The target is NAD(P)H-flavin reductase from Photorhabdus luminescens.

Target sequence: TTLSCKVTSVEAITDTVYRVRLLPDSPFLFRAGQYLMVVMDERDKRPFSMASTPSEKEFIELHIGASELNLYAMAVMDRILDQKVINIDIPHGKAWFRKSSANPLLLIAGGTGFSYTRSILLTALEEQPKRHISMYWGGRESQHLYDLAELRLLTERYPNLKVIPVVEQSDNGWCGRTGTVLKAVLEDFGSLANYDIYIAGRFEMAKIARERFCSERDASADSMYGDAFEFI

Starting minibinder sequence: MSEYEKLAEEVEEVIEKLLNGEDVDEQEAYELHSRLQDAIYDEGLEDDKDAQYLKKQFMIFIFL

Every structure and every effect on binding here is computed, not measured.

Our first mutant changes the binder's Q to N at position 27, D to H at 38 and F to L at 61. It is predicted to be strongly deleterious. In the parent sequence, Q27 rests against target L71, D38 forms a salt bridge with target R43, and F61 lies against target F203, F231 and I232. The mutant cannot be placed reliably, so its contacts offer no explanation.

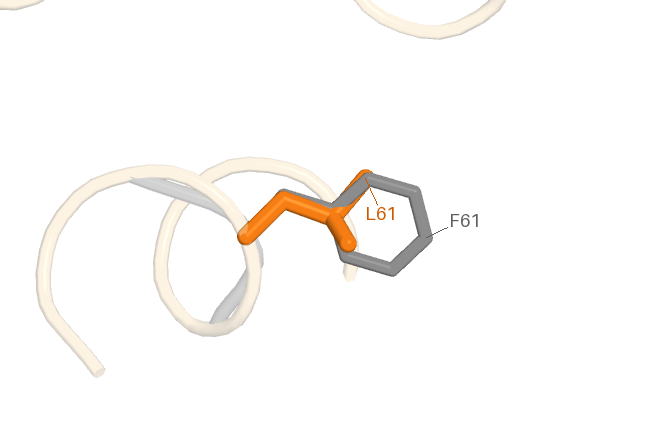
F to L at position 61, with the old binder overlaid on the new pose, the old side chain gray and the new one orange; target residues, blue in close-ups, are too distant to appear. Only one of the repeated predictions is pictured each time, with dashes for its possible hydrogen bonds; the discussion ignores those that don't recur across predictions.

Next come E to L at position 26, H to D at 33 and F to L at 61, together predicted to be neutral. The first two sites, on helix 2, hardly engage the target before or after. On helix 3, the smaller L61 keeps target F203 but lets go of F231 and I232, a loss that seems tolerable.

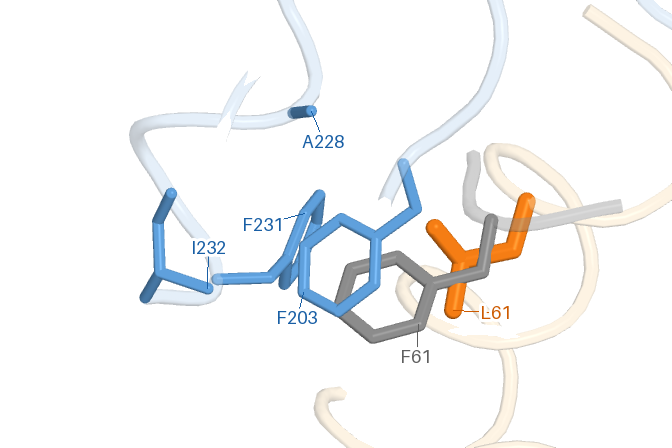
F to L at position 61, with target F203, A228, F231 and I232.

Now take Y to R at position 53, Q to K at 57 and F to L at 61. Predicted binding is essentially unchanged. Binder R53 and K57 lean on target F231 as their predecessors do, and R53 adds a hydrogen bond to the target's E230 backbone. Their long carbon stems can apparently cover an aromatic ring despite their charged tips.

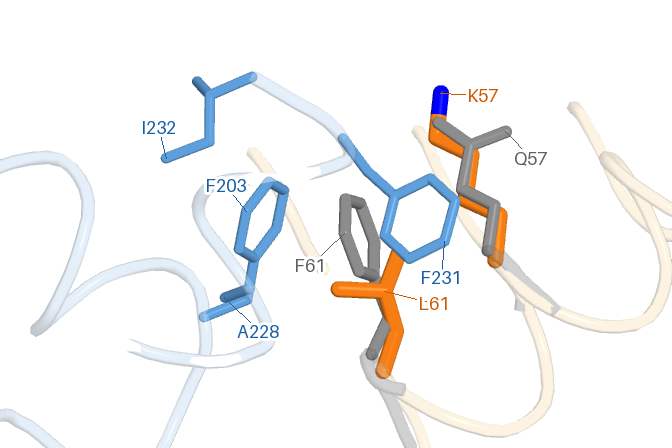
The swaps at positions 57 and 61, beside target F203 and F231.

With L to M at position 19, M to Q at 59 and L to I at 64, the binder is predicted to bind more weakly. Position 19, on helix 1, stays against target F203. Binder Q59 trades target Y35 for a hydrogen bond to the K45 backbone, while I64, at the binder's tail, keeps target P47 but loses Y35 and F48. Thinner nonpolar packing may be the cost.

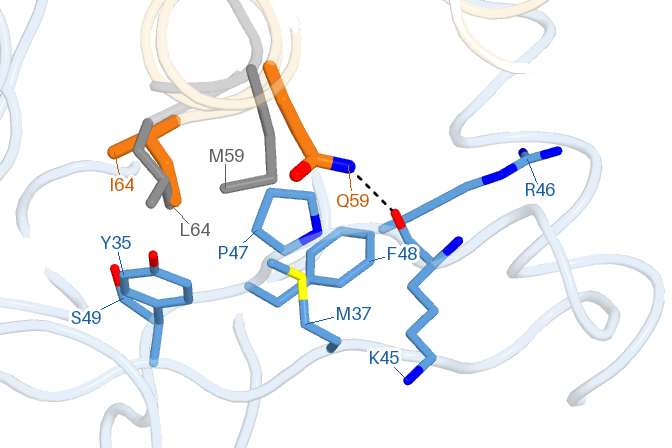
The swaps at positions 59 and 64, with target Y35, K45, P47 and F48.

Swapping Y to H at position 41, Q to L at 57 and M to Y at 59 is predicted to weaken binding greatly. The original residues touch target E42 and R43, F231, and the Y35, M37 and P47 patch, respectively. No trustworthy pose emerges for the mutant, leaving the cause open.

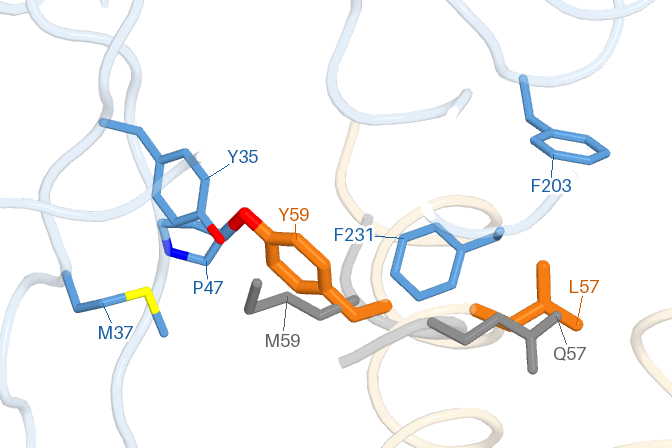
The swaps at positions 57 and 59, near target Y35, M37, P47 and F231.

The next mutant has K to M at position 56, Q to M at 57 and M to G at 59, and is predicted to be deleterious. Both new methionines still touch target F231, but the salt bridge from binder K56 to target E230 disappears. Glycine largely vacates the target's Y35, M37 and P47 patch, and may also loosen helix 3.

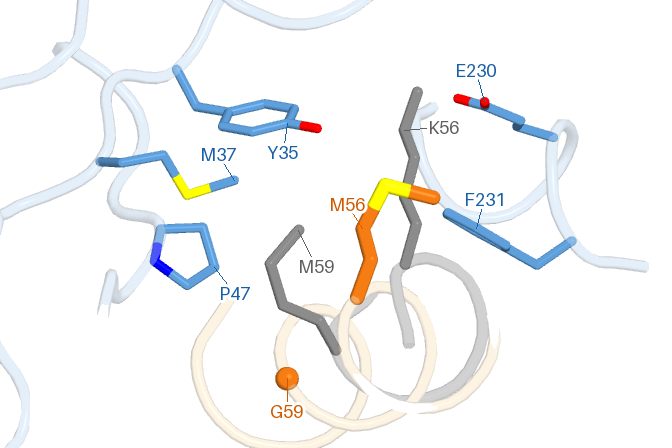
The swaps at positions 56 and 59, with target M37, P47, E230 and F231.

Pair K to M at position 56 with F to L at 61, and predicted binding is slightly weaker. Binder M56 keeps target F231 and gains M37, but cannot pair with E230; binder L61 again holds only target F203. Since L61 also appears in neutral mutants, suspicion falls on position 56, though that swap is not isolated.

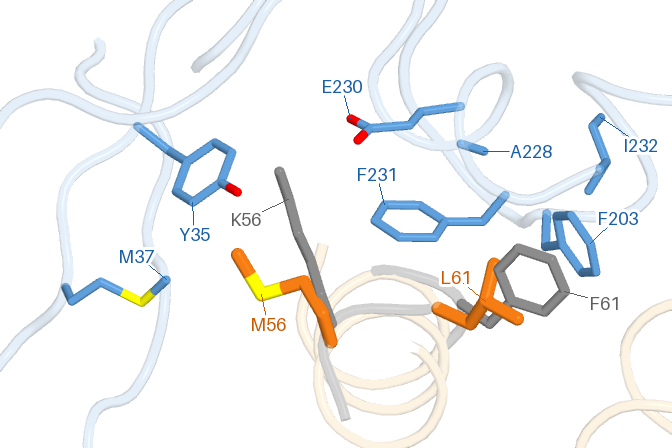
The swaps at positions 56 and 61, among target M37, F203, E230 and F231.

Y to F at position 30 with L to Y at 64 is predicted to be deleterious. Binder F30 preserves the packing against target N70 and Y72, whereas the bulkier Y64 loses target Y35 and F48. Salt bridges to target R43 and E230 also vanish, so the damage may be spread out.

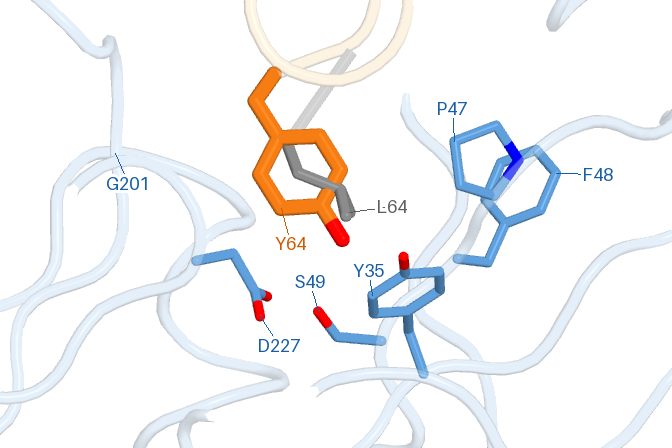
L to Y at position 64, with target Y35, P47 and F48.

A mutant with L to Q at position 19 and Q to L at 57 is predicted to bind more weakly. These positions keep their respective target partners, F203 and F231, so their contacts explain little. Possibly polar glutamine suits the F203 ring less well than leucine does.

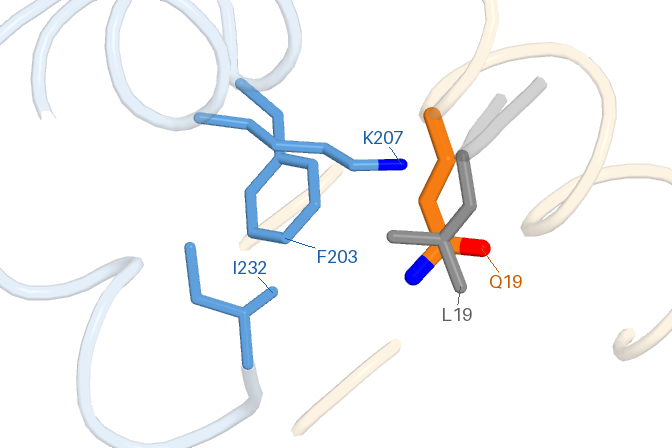
L to Q at position 19, beside target F203, K207 and I232.

Combining F to L at position 61 with L to H at 64 is predicted to be neutral. Binder L61 retains just target F203, and H64 leaves target Y35, P47 and F48 to hydrogen-bond with R202. That new partner may offset the lost packing.

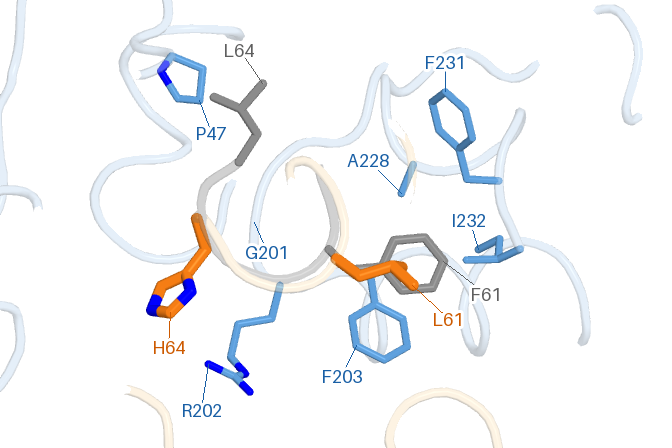
The swaps at positions 61 and 64, with target P47, R202 and F203.

Now consider I to L at position 15, Q to N at 27 and Q to K at 57. This mutant is predicted to bind more tightly. Position 15 has no lasting target contact either way, and 57 stays on target F231. Binder N27 keeps the packing against target L71 and adds hydrogen bonds to the E68 and L71 backbone. The shorter amide may fit well here, although its presence in our first mutant shows that it guarantees nothing. All three swaps enter the parent sequence.

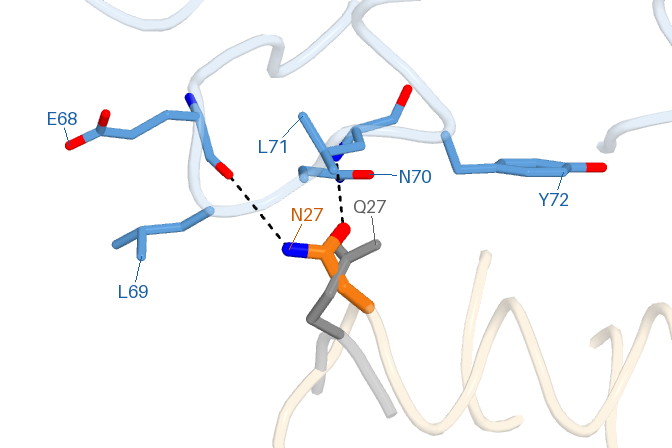
Q to N at position 27, alongside target E68 through Y72.

On this background, E to Y at position 26, Y to R at 53 and M to Q at 59 are predicted to make little difference. Binder Y26 settles against target N70 and Y72, where glutamate only grazes the surface, and Q59 adds a bond to the target's K45 backbone. Binder R53 exchanges target F231 for the E230 backbone. Gains and losses may cancel.

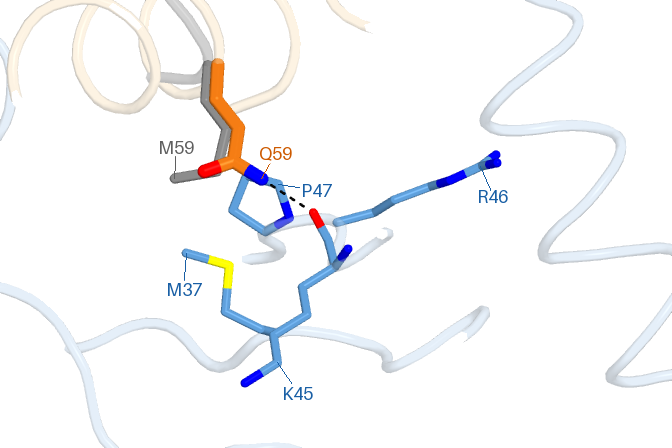
M to Q at position 59, with target M37, K45, R46 and P47.

Changing L to N at position 18, I to W at 60 and L to Q at 64 is predicted to be highly deleterious. Position 18 remains at the fringe of the interface. Binder W60 keeps isoleucine's target partners and adds P47 and D227, while Q64 leaves the target patch around Y35, P47 and F48. The large ring may displace the tail, and asparagine may destabilize helix 1.

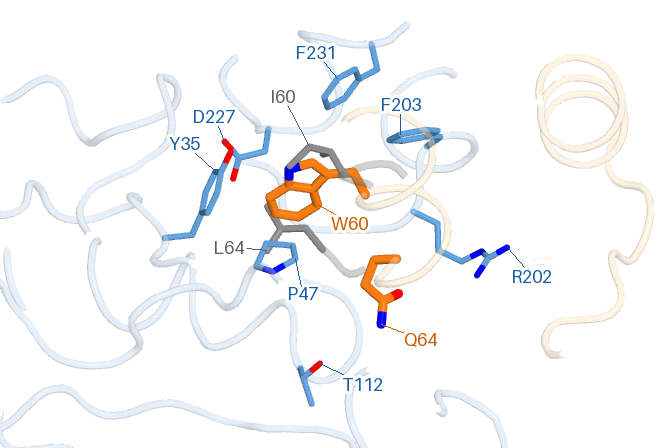
The swaps at positions 60 and 64, among target Y35, P47, F203 and D227.

H to D at position 33 with L to M at 64 is predicted to be slightly beneficial. Neither residue at 33 holds a stable target contact, and binder M64 keeps target Y35, P47 and F48 while dropping S49 and D227. These contacts don't explain the gain, though a salt bridge appearing between binder D42 and target R43 might contribute. Both swaps are carried forward.

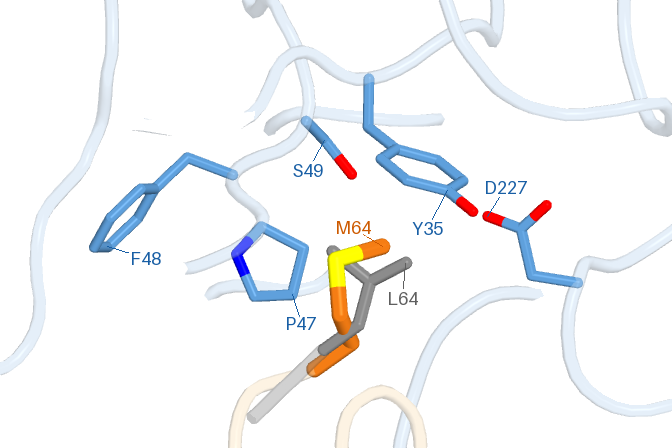
L to M at position 64, with target Y35, P47, F48, S49 and D227.

For D to Y at position 38, Y to H at 41 and M to Q at 59, the predicted effect is neutral. Binder Y38 replaces a salt bridge to target R43 with packing, and hydrogen-bonds to target D41. Binder H41 loses a bond to the target's E42 backbone, while Q59 gains one to the target's K45 backbone and gives up M37. It looks like an even trade.

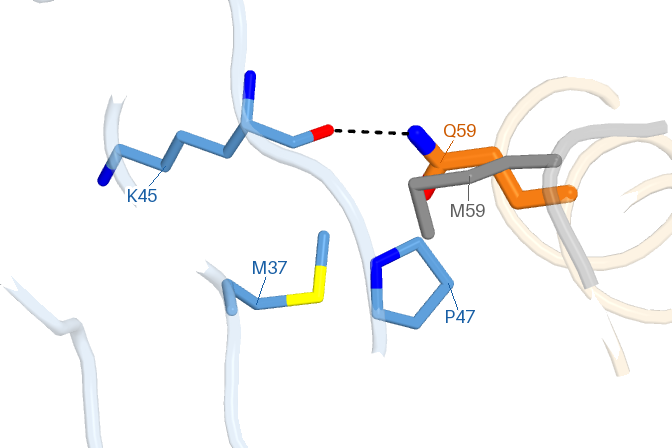
M to Q at position 59, near target M37, K45 and P47.

A related mutant, Y to H at position 41, M to Q at 59 and F to L at 61, is predicted to bind more tightly. Position 41 shifts its hydrogen bond from target E42 to R43. Binder Q59 keeps target P47 and bonds to both the K45 backbone and Y72, as an amide can. Binder L61 reaches target F203, A228, F231 and I232, where this parent's phenylalanine touches only F203. That reverses the earlier pattern, suggesting that leucine's fit depends on its surroundings. This becomes the parent sequence.

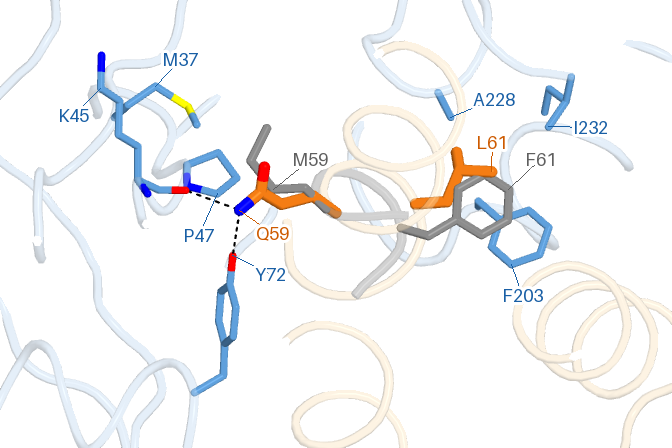
The swaps at positions 59 and 61, with target K45, Y72, F203, A228 and I232.

Next, E to I at position 26 and Y to I at 30 are predicted to be deleterious. Binder I26 gives up a salt bridge with target R202 and rests on N70. Binder I30 still touches target L71 and Y72, but loses tyrosine's packing and hydrogen bond with target R46, probably for lack of reach and a hydroxyl.

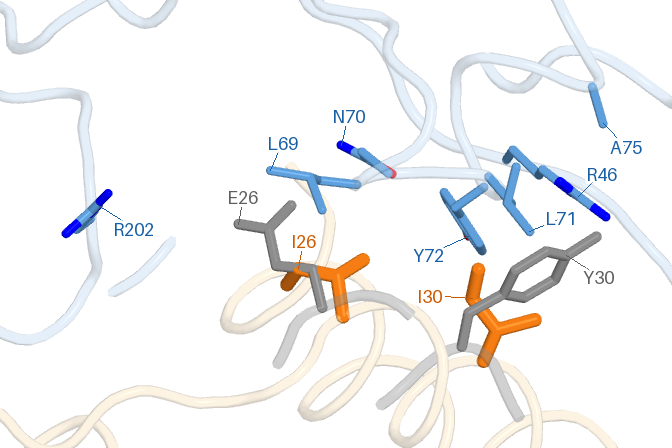
The swaps at positions 26 and 30, beside target R46, N70, Y72 and R202.

E to I at position 26, this time with S to V at 34 and D to Y at 38, is predicted to tighten binding slightly. Binder I26 again exchanges target R202 for N70. Positions 34 and 38, unengaged in this parent, now join in: V34 meets target D44, and Y38 lies against target D41 and R43, hydrogen-bonding to D41. With I26 tolerated here, position 30 looks the likelier cause of the previous loss. All three swaps are kept.

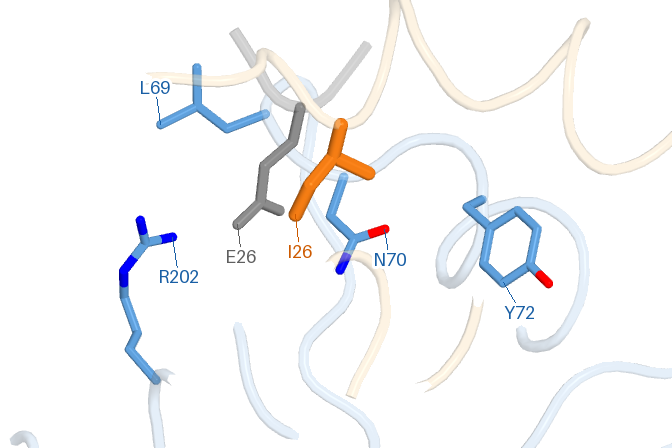
E to I at position 26, with target L69, N70, Y72 and R202.

With D to I at position 33, Q to W at 37 and Q to D at 59, the binder is predicted to bind far more weakly. Binder I33 loses aspartate's hydrogen bond to target Y72. Binder W37 spreads over target R43, D44 and Y72, and D59 keeps target P47 and Y72, but neither bonds to the target's K45 backbone as both glutamines do. Disruption of this polar network is a plausible cause, and the parent sequence stands.

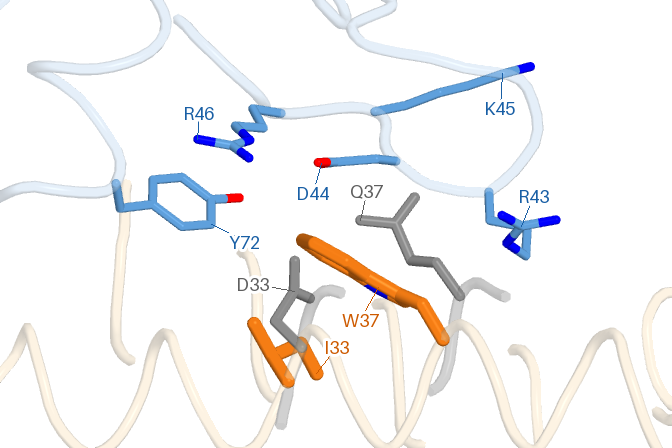
The swaps at positions 33 and 37, among target R43, D44, K45 and Y72.

The best design is therefore that parent, predicted to bind far more tightly than the start. It carries the new residues L15, I26, N27, D33, V34, Y38, H41, K57, Q59, L61 and M64.

Its sequence is: MSEYEKLAEEVEEVLEKLLNGEDVDINEAYELDVRLQYAIHDEGLEDDKDAQYLKKKFQILIFM

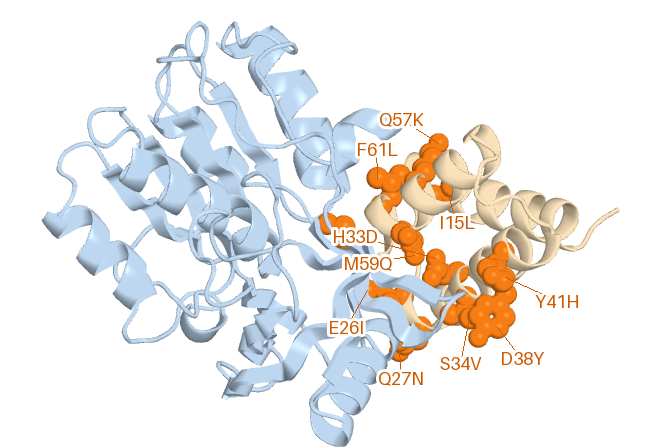
The final complex, with the target pale blue, the binder pale orange and side chains that differ from the start as orange spheres.

So what does this target want? Every mutant combines swaps, so individual preferences remain inferences. The predictions favor nonpolar cover for the target's aromatic patches: binder leucines 18, 19 and 61 around target F203, and binder I60 and M64 on the target's Y35 and P47 region. Target F231 takes aromatic or long side chains from binder positions 53, 56 and 57, even charged ones.

Along the target's polar stretches, the predictions favor well-placed hydrogen bonding. That means a short amide at binder position 27 for the target's E68 and L71 backbone, and glutamines at 37 and 59 for its K45 backbone. Binder Y30 reaches target R46, D33 bonds to target Y72, and binder Y38, H41 and D42 gather around target R43.

The predictions disfavor combinations that put glycine, tyrosine or aspartate at binder position 59, tryptophan at 37 or 60, amides at 18 or 19, or methionine at 56, or that replace Y30. They also favor judging swaps in context: N27, H41, Q59 and L61 each appear in a mutant predicted to bind more weakly, yet all belong to the best design.